The target was a DUF1289 domain-containing protein from Rhizobiaceae.

Target sequence: MHASKILSPCSGVCTIAGEDTPFAGHCIGCGRSLDEIGDWRDLDNDARAKIMSTLPGRLRRAGFAVPNILKEAIAP

Starting antibody Fv, numbered sequentially along each chain: VH: QVQLQQSRAELARPGASVKMSCKASGYVDADTEIQWVKQRPGQALEWIGYINLQIGYSKNNQKFKDKATLTADKSSSTAYMQLSSLTSDDSAVYYCARDYEQGEYWGQGTTLTVSS VL: DIVLTQSPAILSVTPGDSVSLSCRASQSILGDLHWYQQRSHESPRLLITYARKLMSGIPSRFSGNGSGTDFTLNINSVETEDFGMYFCQQERNHTTTFGGGTKLEIK

The predicted pose of the binder on its target:
């Protein structure tokens, strides 16, 4: 088994929605929660990929754009 | 036109297993997830889990980990839920649901009756 | 596990009344709280997502507020089609819990 690059849905700049907003505690760019962002390094890439597959739906429901790079990252 | 069509009502005996289906019609892509929800008569909604229809990733509520098995057939855009070791507590209506665009869509429900 | 407690369990009102339904979370879920309506013999319908975002096609007499642990669904001037069950749902970290529900019934 060889080491894999850490998967990330983020472009390196995260903006967390404020507590008085609809998407509070989530990154408005990638959709991850603060808990998920904080735990990200401790996950393996299989767990990361499963979470990434859920992010487009979160973003759409919250009214944010789904970046094409995220859609491509979860494509089979 | 996005729709979810669920399989017909099931009647089963205690200890048996049943497999019910939820067919997605309309647009399906790599992030399409099917949620499964249980509702006993007059009771609250209870989340069972979800499955991604194309990739097959799933997550179950811990309560249903040994009760419900979620699978998907991407060629037919159909999600399946198998319930095992049935008891009367499994008698309920089971719904599937999905998001599409800014909307949320629900199947009509499948009623399971478990009786001896 | 996060527990959602809805109150009251039953709310009896006359059409035209304005009402508030409560949902309390056992721990902070920030804004990850959603509201559903279920009329008799129907599938649930999402009314409000992320505590306060009204879904398309839902009448403006419905509104939501709250964050953290205390959330409220408001119905201004209840109409006859509004009677039924109301559930709150949390989905923090893509893990879902529903509240026990509030039955809105005609007085």
């Amino acid at each position: 088994m060889h080491a894999s690059k850490i998967l990330s849905p983020c472009s390196g700049v995260c903006t967390i929605a404020g507590e008085d907003t609809p998407f509070a505690g989530h990154c408005i760019g990638c959709g991850r929660s603060l808990d998920e962002i904080g735990d990200w390094r401790d996950l393996d890439n299989d767990a990361r990929a499963k979470i990434m597959s859920t992010l487009p739906g979160r973003l759409r429901r919250a009214g944010f754009a789904v970046p094409n790079i995220l859609k491509e990252a979860i494509a089979p | 036109q996005v729709q979810l069509q669920q399989s017909r009502a099931e009647l089963a005996r205690p200890g048996a297993s049943v497999k019910m289906s939820c067919k997605a019609s309309g647009y399906v892509d790599a992030d399409t997830e099917i949620q499964w929800v249980k509702q006993r008569p007059g009771q609250a909604l209870e989340w069972i889990g979800y499955i991604n229809l194309q990739i097959g990733y799933s997550k179950n509520n811990q309560k249903f980990k040994d009760k419900a098995t979620l699978t998907a057939d991407k060629s037919s855009s159909t999600a399946y839920m198998q319930l095992s070791s049935l008891t009367s507590d499994d008698s309920a209506v089971y719904y599937c649901a999905r998001d599409y665009e800014q909307g949320e869509y629900w199947g009509q429900g499948t009623t399971l009756t478990v009786s001896s | 596990d996060i527990v959602l407690t809805q109150s009251p369990a039953i709310l009896s009102v006359t059409p035209g009344d304005s009402v508030s339904l409560s949902c309390r979370a056992s721990q902070s879920i920030l804004g990850d709280l959603h509201w559903y309506q279920q009329r008799s013999h129907e599938s649930p319908r999402l009314l409000i997502t992320y505590a306060r975002k009204l879904m398309s096609g839902i009448p403006s007499r419905f509104s939501g507020n709250g964050s953290g642990t205390d959330f409220t669904l408001n119905i201004n001037s209840v109409e006859t089609e509004d009677f039924g069950m109301y559930f709150c749902q949390q989905e923090r970290n893509h893990t879902t819990t529903f509240g026990g529900g509030t039955k809105l019934e005609i007085k």

Nothing was tested at the bench, so all structures and binding effects here are computed predictions.

The first mutant was heavy D31L, in CDR-H1. Asp31 lay against the target's Pro56 and formed a salt bridge with its Arg60. The swap was predicted to impair binding severely, and the model could not place the antibody reliably. A bulky, greasy leucine may have been a poor neighbour for the charged tip of Arg60.

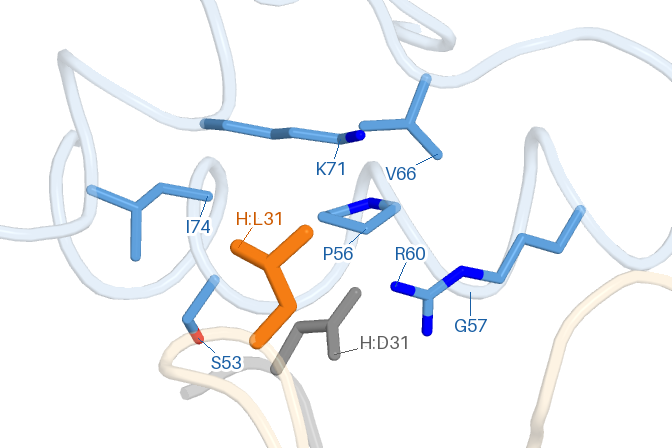
Heavy D31L near Pro56, Arg60 and Lys71, with the old side chain in gray, the new one in orange and target residues in blue. In every panel, a dashed line is a polar contact in that particular model; some don't hold up in repeat predictions, and the text doesn't count them.

Heavy E104W + light Y50E changed both chains around the target's Arg61. Glu104, in CDR-H3, was salt-bridged to that arginine, while the ring of Tyr50, in CDR-L2, rested on Pro22, Phe23, Arg61 and Ala62. Predicted binding was far weaker, with no trustworthy pose. Either losing the charge partner or putting an acid on a largely nonpolar patch could have been responsible.

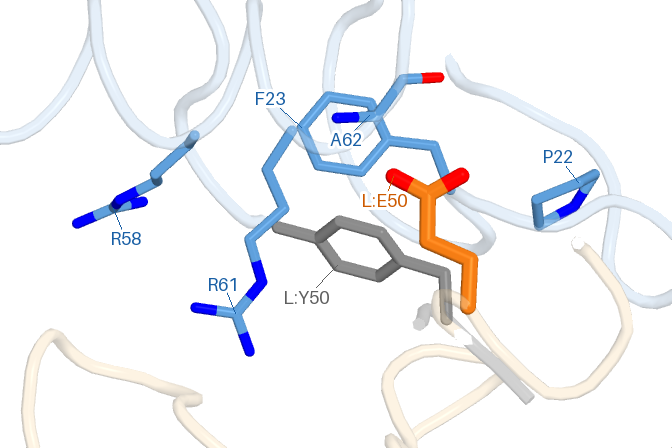
Light Y50E, laid onto the earlier pose, beside the target's Pro22, Phe23, Arg61 and Ala62.

Heavy E101R + light G31Y altered residues at the fringe: Glu101 in CDR-H3 grazed the target's Arg60, and Gly31 in CDR-L1 just reached its Ala24. This mutant was expected to be a much weaker binder, and its placement was uncertain. The new arginine may have repelled Arg60, or the tyrosine may have crowded the loop around Ala24.

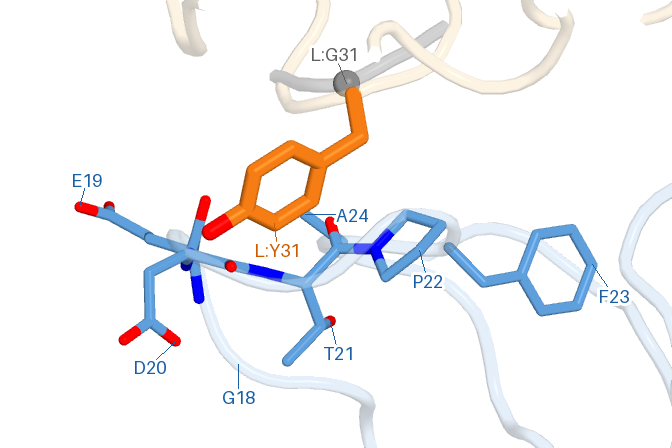
Light G31Y, laid onto the earlier pose, along the target loop from Gly18 to Ala24.

Next came heavy Y57V + light R52K. Tyr57, in CDR-H2, covered Ala49, Lys50 and Ser53 on a target helix. Arg52, in CDR-L2, hydrogen-bonded to the backbone of the target's Asp20 and leaned on Asp20 and Pro22. The pair was predicted to be harmful. Without a dependable pose, the contacts could not explain why, and the starting design remained the current lead.

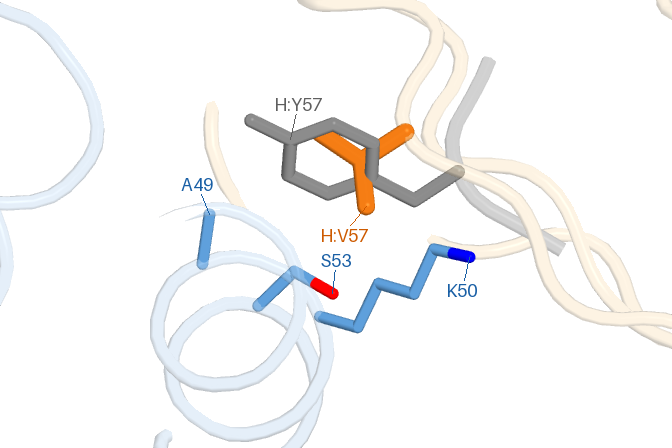
Heavy Y57V next to the target's Ala49, Lys50 and Ser53.

In heavy E33V + Y100D, Glu33 of CDR-H1 had been lying against the target's Thr54, while Tyr100 of CDR-H3 had no consistent contact. The modelled interface improved, and this mutant became the current lead.

Val33 settled against Ser53, and Asp100 brushed Arg60. Nearby, heavy Tyr50 gained a hydrogen bond to the backbone of the target's Lys50, and heavy Asn52 gained one to Ser53. Heavy Asp99 moved its salt bridge from Arg61 to Arg60, and heavy Tyr57 let go of Lys50 and Ser53. Valine may have suited the helix better than an acid with no charge partner, and Asp100 put negative charge near an arginine, but neither swap was tried alone.

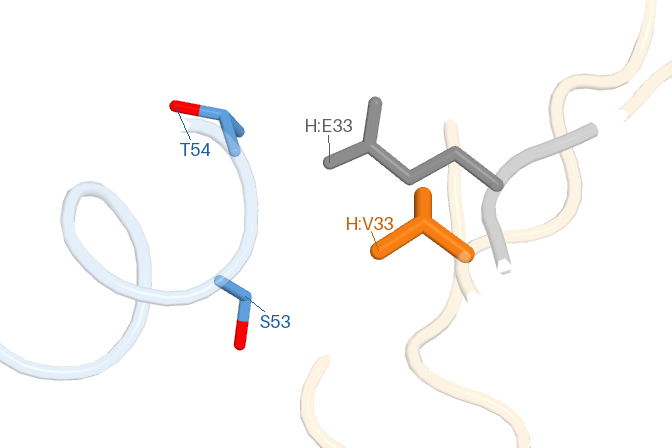
Heavy E33V facing the target's Ser53 and Thr54.

Light G31L replaced the CDR-L1 glycine, which now only skimmed the target's Pro22. Predicted binding was weaker. Leucine did make contact with Pro22 and Ala24, but light Arg52 lost its hydrogen bond to the Asp20 backbone and its contact with Thr21. Together with the earlier tyrosine mutant, this suggested that bulk here disturbs the fit against the target loop.

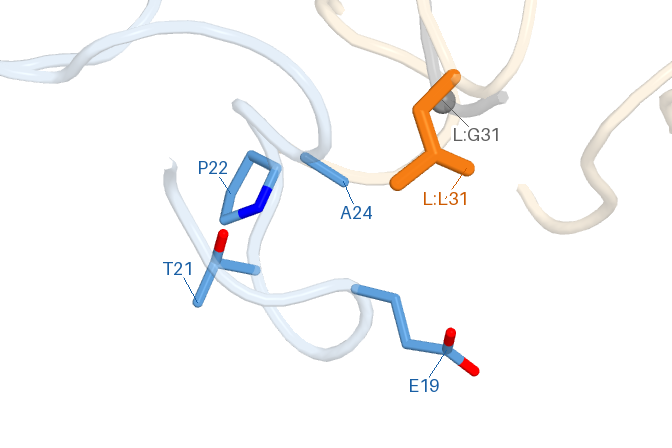
Light G31L beside the target's Thr21, Pro22 and Ala24.

Light K53R exchanged one positive side chain for another in CDR-L2, where Lys53 touched the target's Ala62. It was predicted to improve binding and was carried forward. Arg53 kept the Ala62 contact and added a hydrogen bond to the backbone of Arg61, as did the framework residue light Thr49. Arginine's longer reach and broad, hydrogen-donating tip probably suited the backbone carbonyl near the end of this helix.

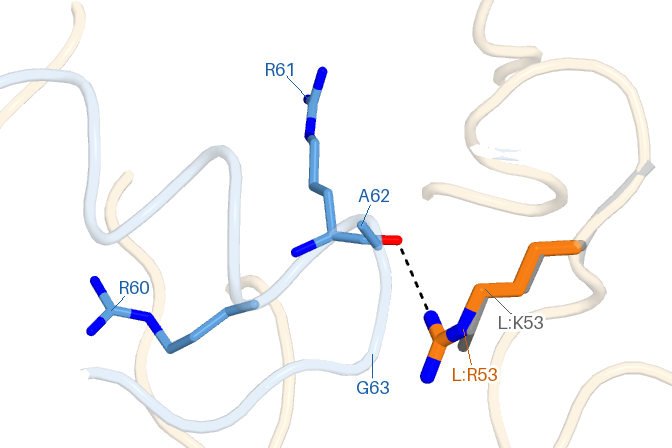
Light K53R near the target's Arg61, Ala62 and Gly63.

Light L30R put a charge in CDR-L1, where Leu30 lightly touched the target's Ala24 and Gly25. The swap was predicted to be harmless but no help, so it was not kept. Arg30 formed a salt bridge with Glu19 and lay against Gly25, while light Tyr50 lost a hydrogen bond to the backbone of the target's Arg58. The gain and loss may have cancelled, and salt bridges at a wet edge often add little.

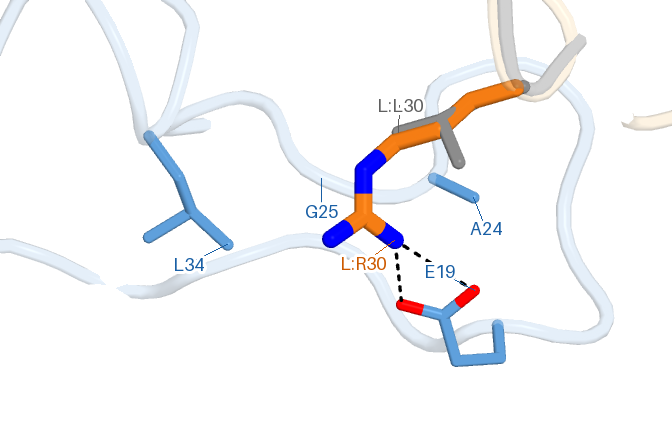
Light L30R near the target's Glu19, Ala24 and Gly25.

Heavy D31S + Y57V shrank both side chains. At this stage Asp31 touched the target's Pro56 and paired with Arg60 and Lys71, while Tyr57 rested only on Ala49. The mutant was expected to be a stronger binder and took over as the current lead.

Ser31 stayed against Pro56 and hydrogen-bonded to Arg60 through both its backbone and its hydroxyl. Val57 met Lys50. Heavy Asp29 gained contact with Lys71, heavy Asp99 with Arg60, and light Arg52 traded its Pro22 contact for a hydrogen bond to the Thr21 backbone. Smaller residues may have let the heavy chain sit closer, though the credit could not be divided. Evidently the salt bridges at position 31 were dispensable, and Val57 could be accommodated in this setting.

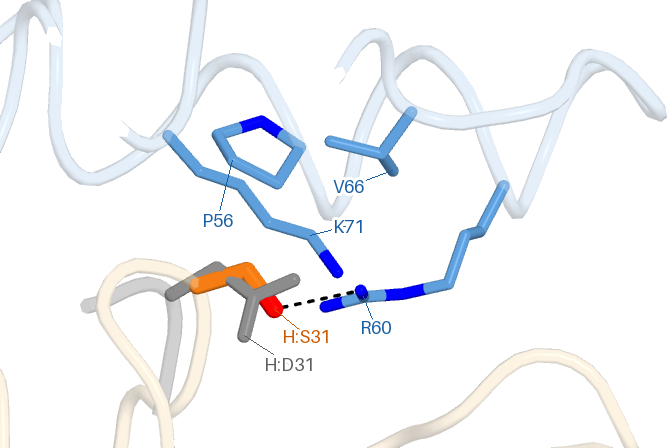
Heavy D31S among the target's Pro56, Arg60 and Lys71.

Heavy N52Y + light Q89T replaced a pair of amides. Asn52 in CDR-H2 hydrogen-bonded to the target's Ser53, and Gln89 in CDR-L3 to its Arg61. The modelled interface deteriorated. Tyr52 reached the Ser53 backbone and Ile74, but Thr89 made no lasting contact, and the antibody shifted. Heavy Trp47 and Tyr50 picked up contacts with the target's Lys50 and Ala49, while heavy Ala30 left Lys71 and Ile74, and heavy Ser31 moved from Pro56 to Lys71. The ring may have been too large, the threonine too short, or both.

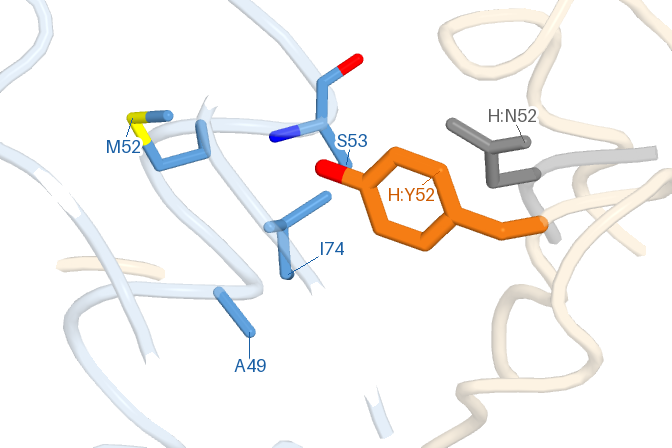
Heavy N52Y near the target's Ala49, Ser53 and Ile74.

Light Y50D + H94T took away rings in CDR-L2 and CDR-L3. Tyr50 covered the target's Pro22, Phe23, Arg61 and Ala62 and hydrogen-bonded to the Arg58 backbone. His94 hydrogen-bonded to Glu36 and touched Ile51. Predicted binding fell sharply, and no reliable pose emerged. Both mutants with an acid at light position 50 had now fared badly, hinting that this patch favors an aromatic ring, although each carried another swap.

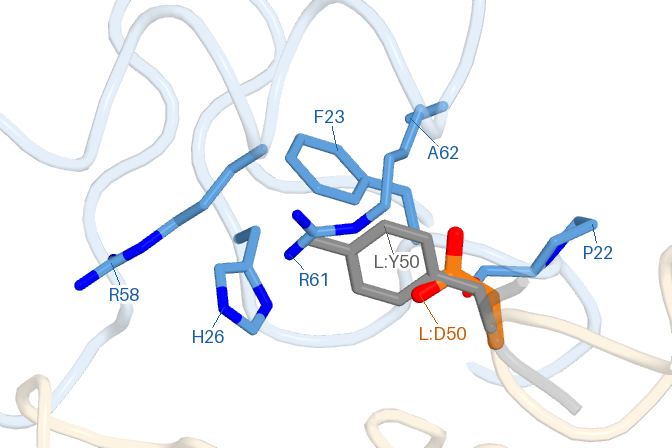
Light Y50D beside the target's Pro22, Phe23, Arg58, Arg61 and Ala62.

Heavy N52L tested the asparagine bonded to the target's Ser53 on its own, with a nonpolar residue of similar size. It was predicted to be very harmful. Leu52 lay against Lys50 instead. Heavy Asp29 and Ala30 both lost Lys71, and new contacts elsewhere, such as heavy Ser31 with Ile74, did not compensate. As with tyrosine, the original bond to Ser53 was gone, so that bond may help hold the heavy chain in register.

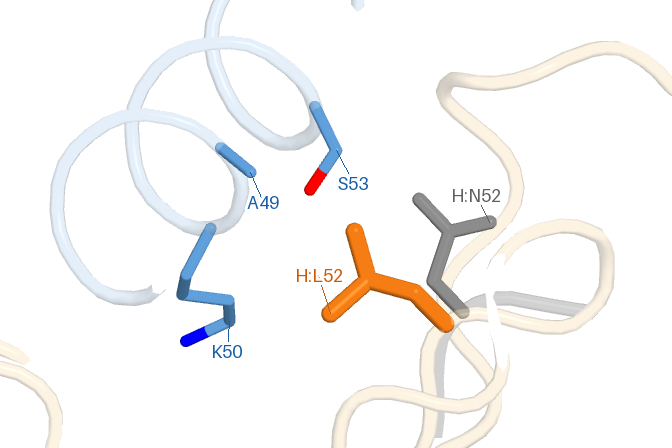
Heavy N52L near the target's Ala49, Lys50 and Ser53, with the old binder laid onto the new pose.

Heavy S31G + light R53N revisited earlier swaps. Ser31 touched the target's Pro56 and bonded to Arg60, while Arg53 touched Ala62 and bonded to the Arg61 backbone. Predicted binding was about unchanged, and the current lead stayed.

Gly31 kept the backbone bond to Arg60, and Asn53 moved onto Pro22, as did light Arg52. Light Tyr50, Arg52 and His94 lost hydrogen bonds to Arg58, Thr21 and Glu36, respectively. The contacts did not explain why these losses cost so little, but the result suggested that smallness matters more than the hydroxyl at heavy position 31.

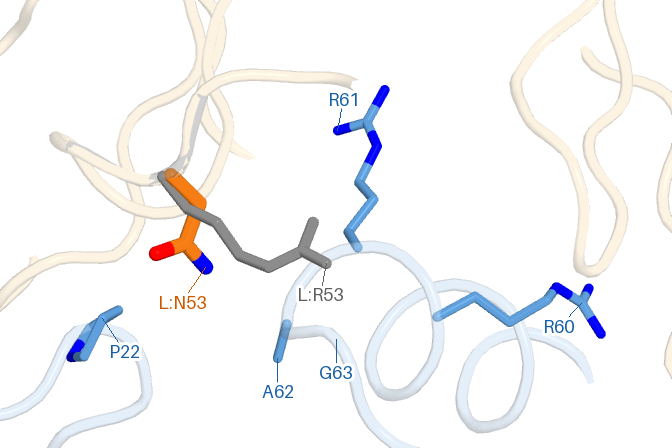
Light R53N near the target's Pro22, Arg61 and Ala62.

Heavy S31N put a somewhat larger polar residue in place of the serine that sat against the target's Pro56 and Arg60. This mutant was expected to be a weaker binder. Asn31 abandoned both for the backbone of Leu70. Heavy Ser58 gained a backbone hydrogen bond to Lys50, but heavy Asp29 and Ala30 lost Lys71. Polarity alone was apparently not enough, and the extra bulk may have displaced CDR-H1.

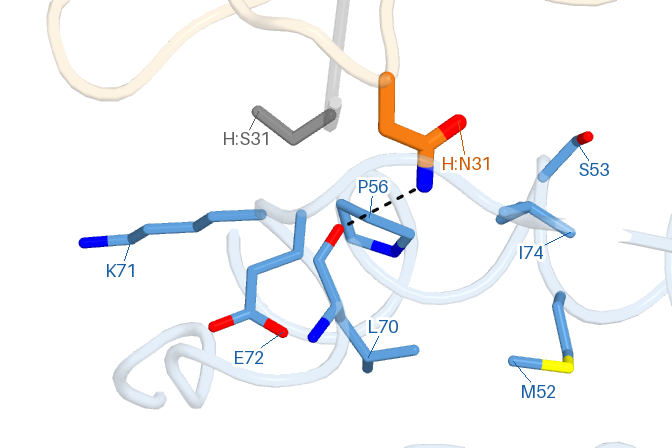
Heavy S31N among the target's Pro56, Leu70 and Lys71.

Light R52K was then tried alone. Arg52 was hydrogen-bonded to the backbone of the target's Asp20 and Thr21 and rested on Thr21. The swap made no appreciable difference to predicted binding and was not adopted. Lys52 held no persistent contact, so the arginine's bonds probably contributed little in this design. Since both halves of heavy Y57V + light R52K had now been tolerated, their earlier result may have depended on the combination or on the starting background.

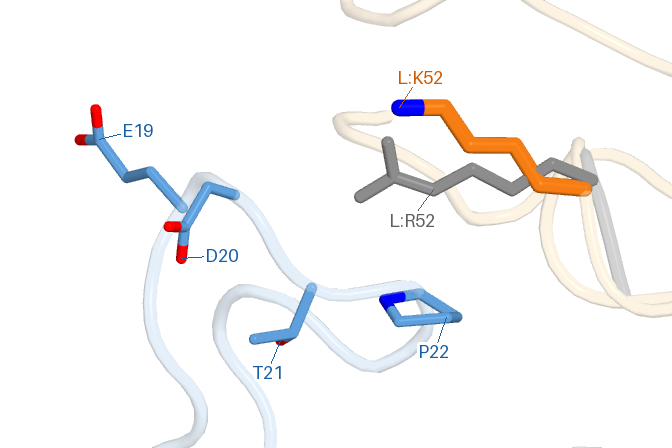
Light R52K beside the target's Asp20, Thr21 and Pro22.

In heavy S58E + light R53F, Ser58 of CDR-H2 had been just within reach of the target's Lys50, and Arg53 had been touching Ala62 and bonding to the Arg61 backbone. The pair was predicted to impair binding. Glu58 still only grazed Lys50, forming no salt bridge, and Phe53 turned to Pro22. Heavy Ser31 lost its backbone bond to Arg60, and heavy Asp99 lost close packing with the same residue. Asn53 had also given up the Arg61 bond without a net cost, so the weakened hold on Arg60 seemed the likelier cause, though it could not be assigned to either swap.

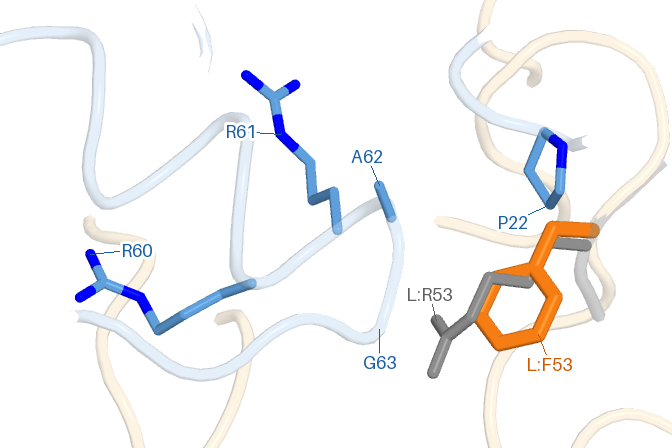
Light R53F near the target's Pro22, Arg61 and Ala62.

The best design overall carried heavy D31S + E33V + Y57V + Y100D and light K53R. Its modelled interface was confident, and its predicted binding was far stronger than at the start.

Final sequence: VH: QVQLQQSRAELARPGASVKMSCKASGYVDASTVIQWVKQRPGQALEWIGYINLQIGVSKNNQKFKDKATLTADKSSSTAYMQLSSLTSDDSAVYYCARDDEQGEYWGQGTTLTVSS VL: DIVLTQSPAILSVTPGDSVSLSCRASQSILGDLHWYQQRSHESPRLLITYARRLMSGIPSRFSGNGSGTDFTLNINSVETEDFGMYFCQQERNHTTTFGGGTKLEIK

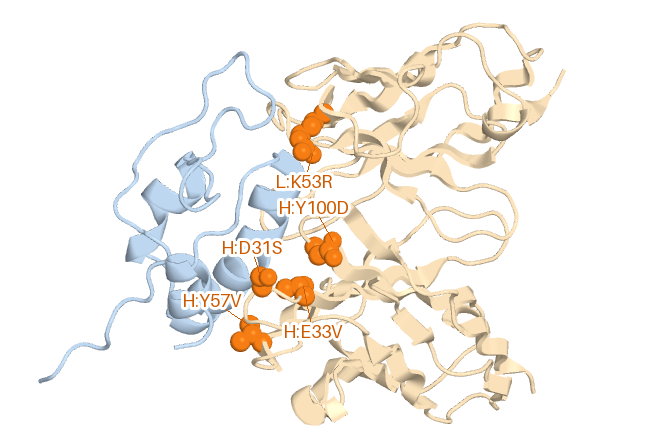
The final complex, with the target in pale blue, the antibody in pale orange and side chains that differ from the start as orange spheres.

The predictions favor a binder built around the target's Arg60 and Arg61. Arg60 was met by acidic heavy Asp99 and by heavy position 31, where serine or glycine fitted and leucine or asparagine did not. Arg61 was paired with heavy Glu104 and light Glu91, hydrogen-bonded by light His34, Tyr36 and Gln89, and reached at its backbone by light Thr49 and Arg53. Arginine beat lysine at light position 53, and an aromatic light Tyr50 appeared to suit the adjoining Pro22 and Phe23.

Along the helix bearing Lys50 and Ser53, the models favor a compact, polar heavy Asn52, flanked by valines at heavy 33 and 57, although those valines arrived only in paired swaps. Heavy Asp29 and Ala30 held the Lys71 side, and light Arg92 and His94 met the acidic Asp35 and Glu36. Light positions 30 and 52 were more forgiving. The predictions argue against bulk at position 31 of either chain, against leucine or tyrosine at heavy 52 and, less certainly, against an acid at light 50 or removing the acids near the target's arginines in CDR-H3.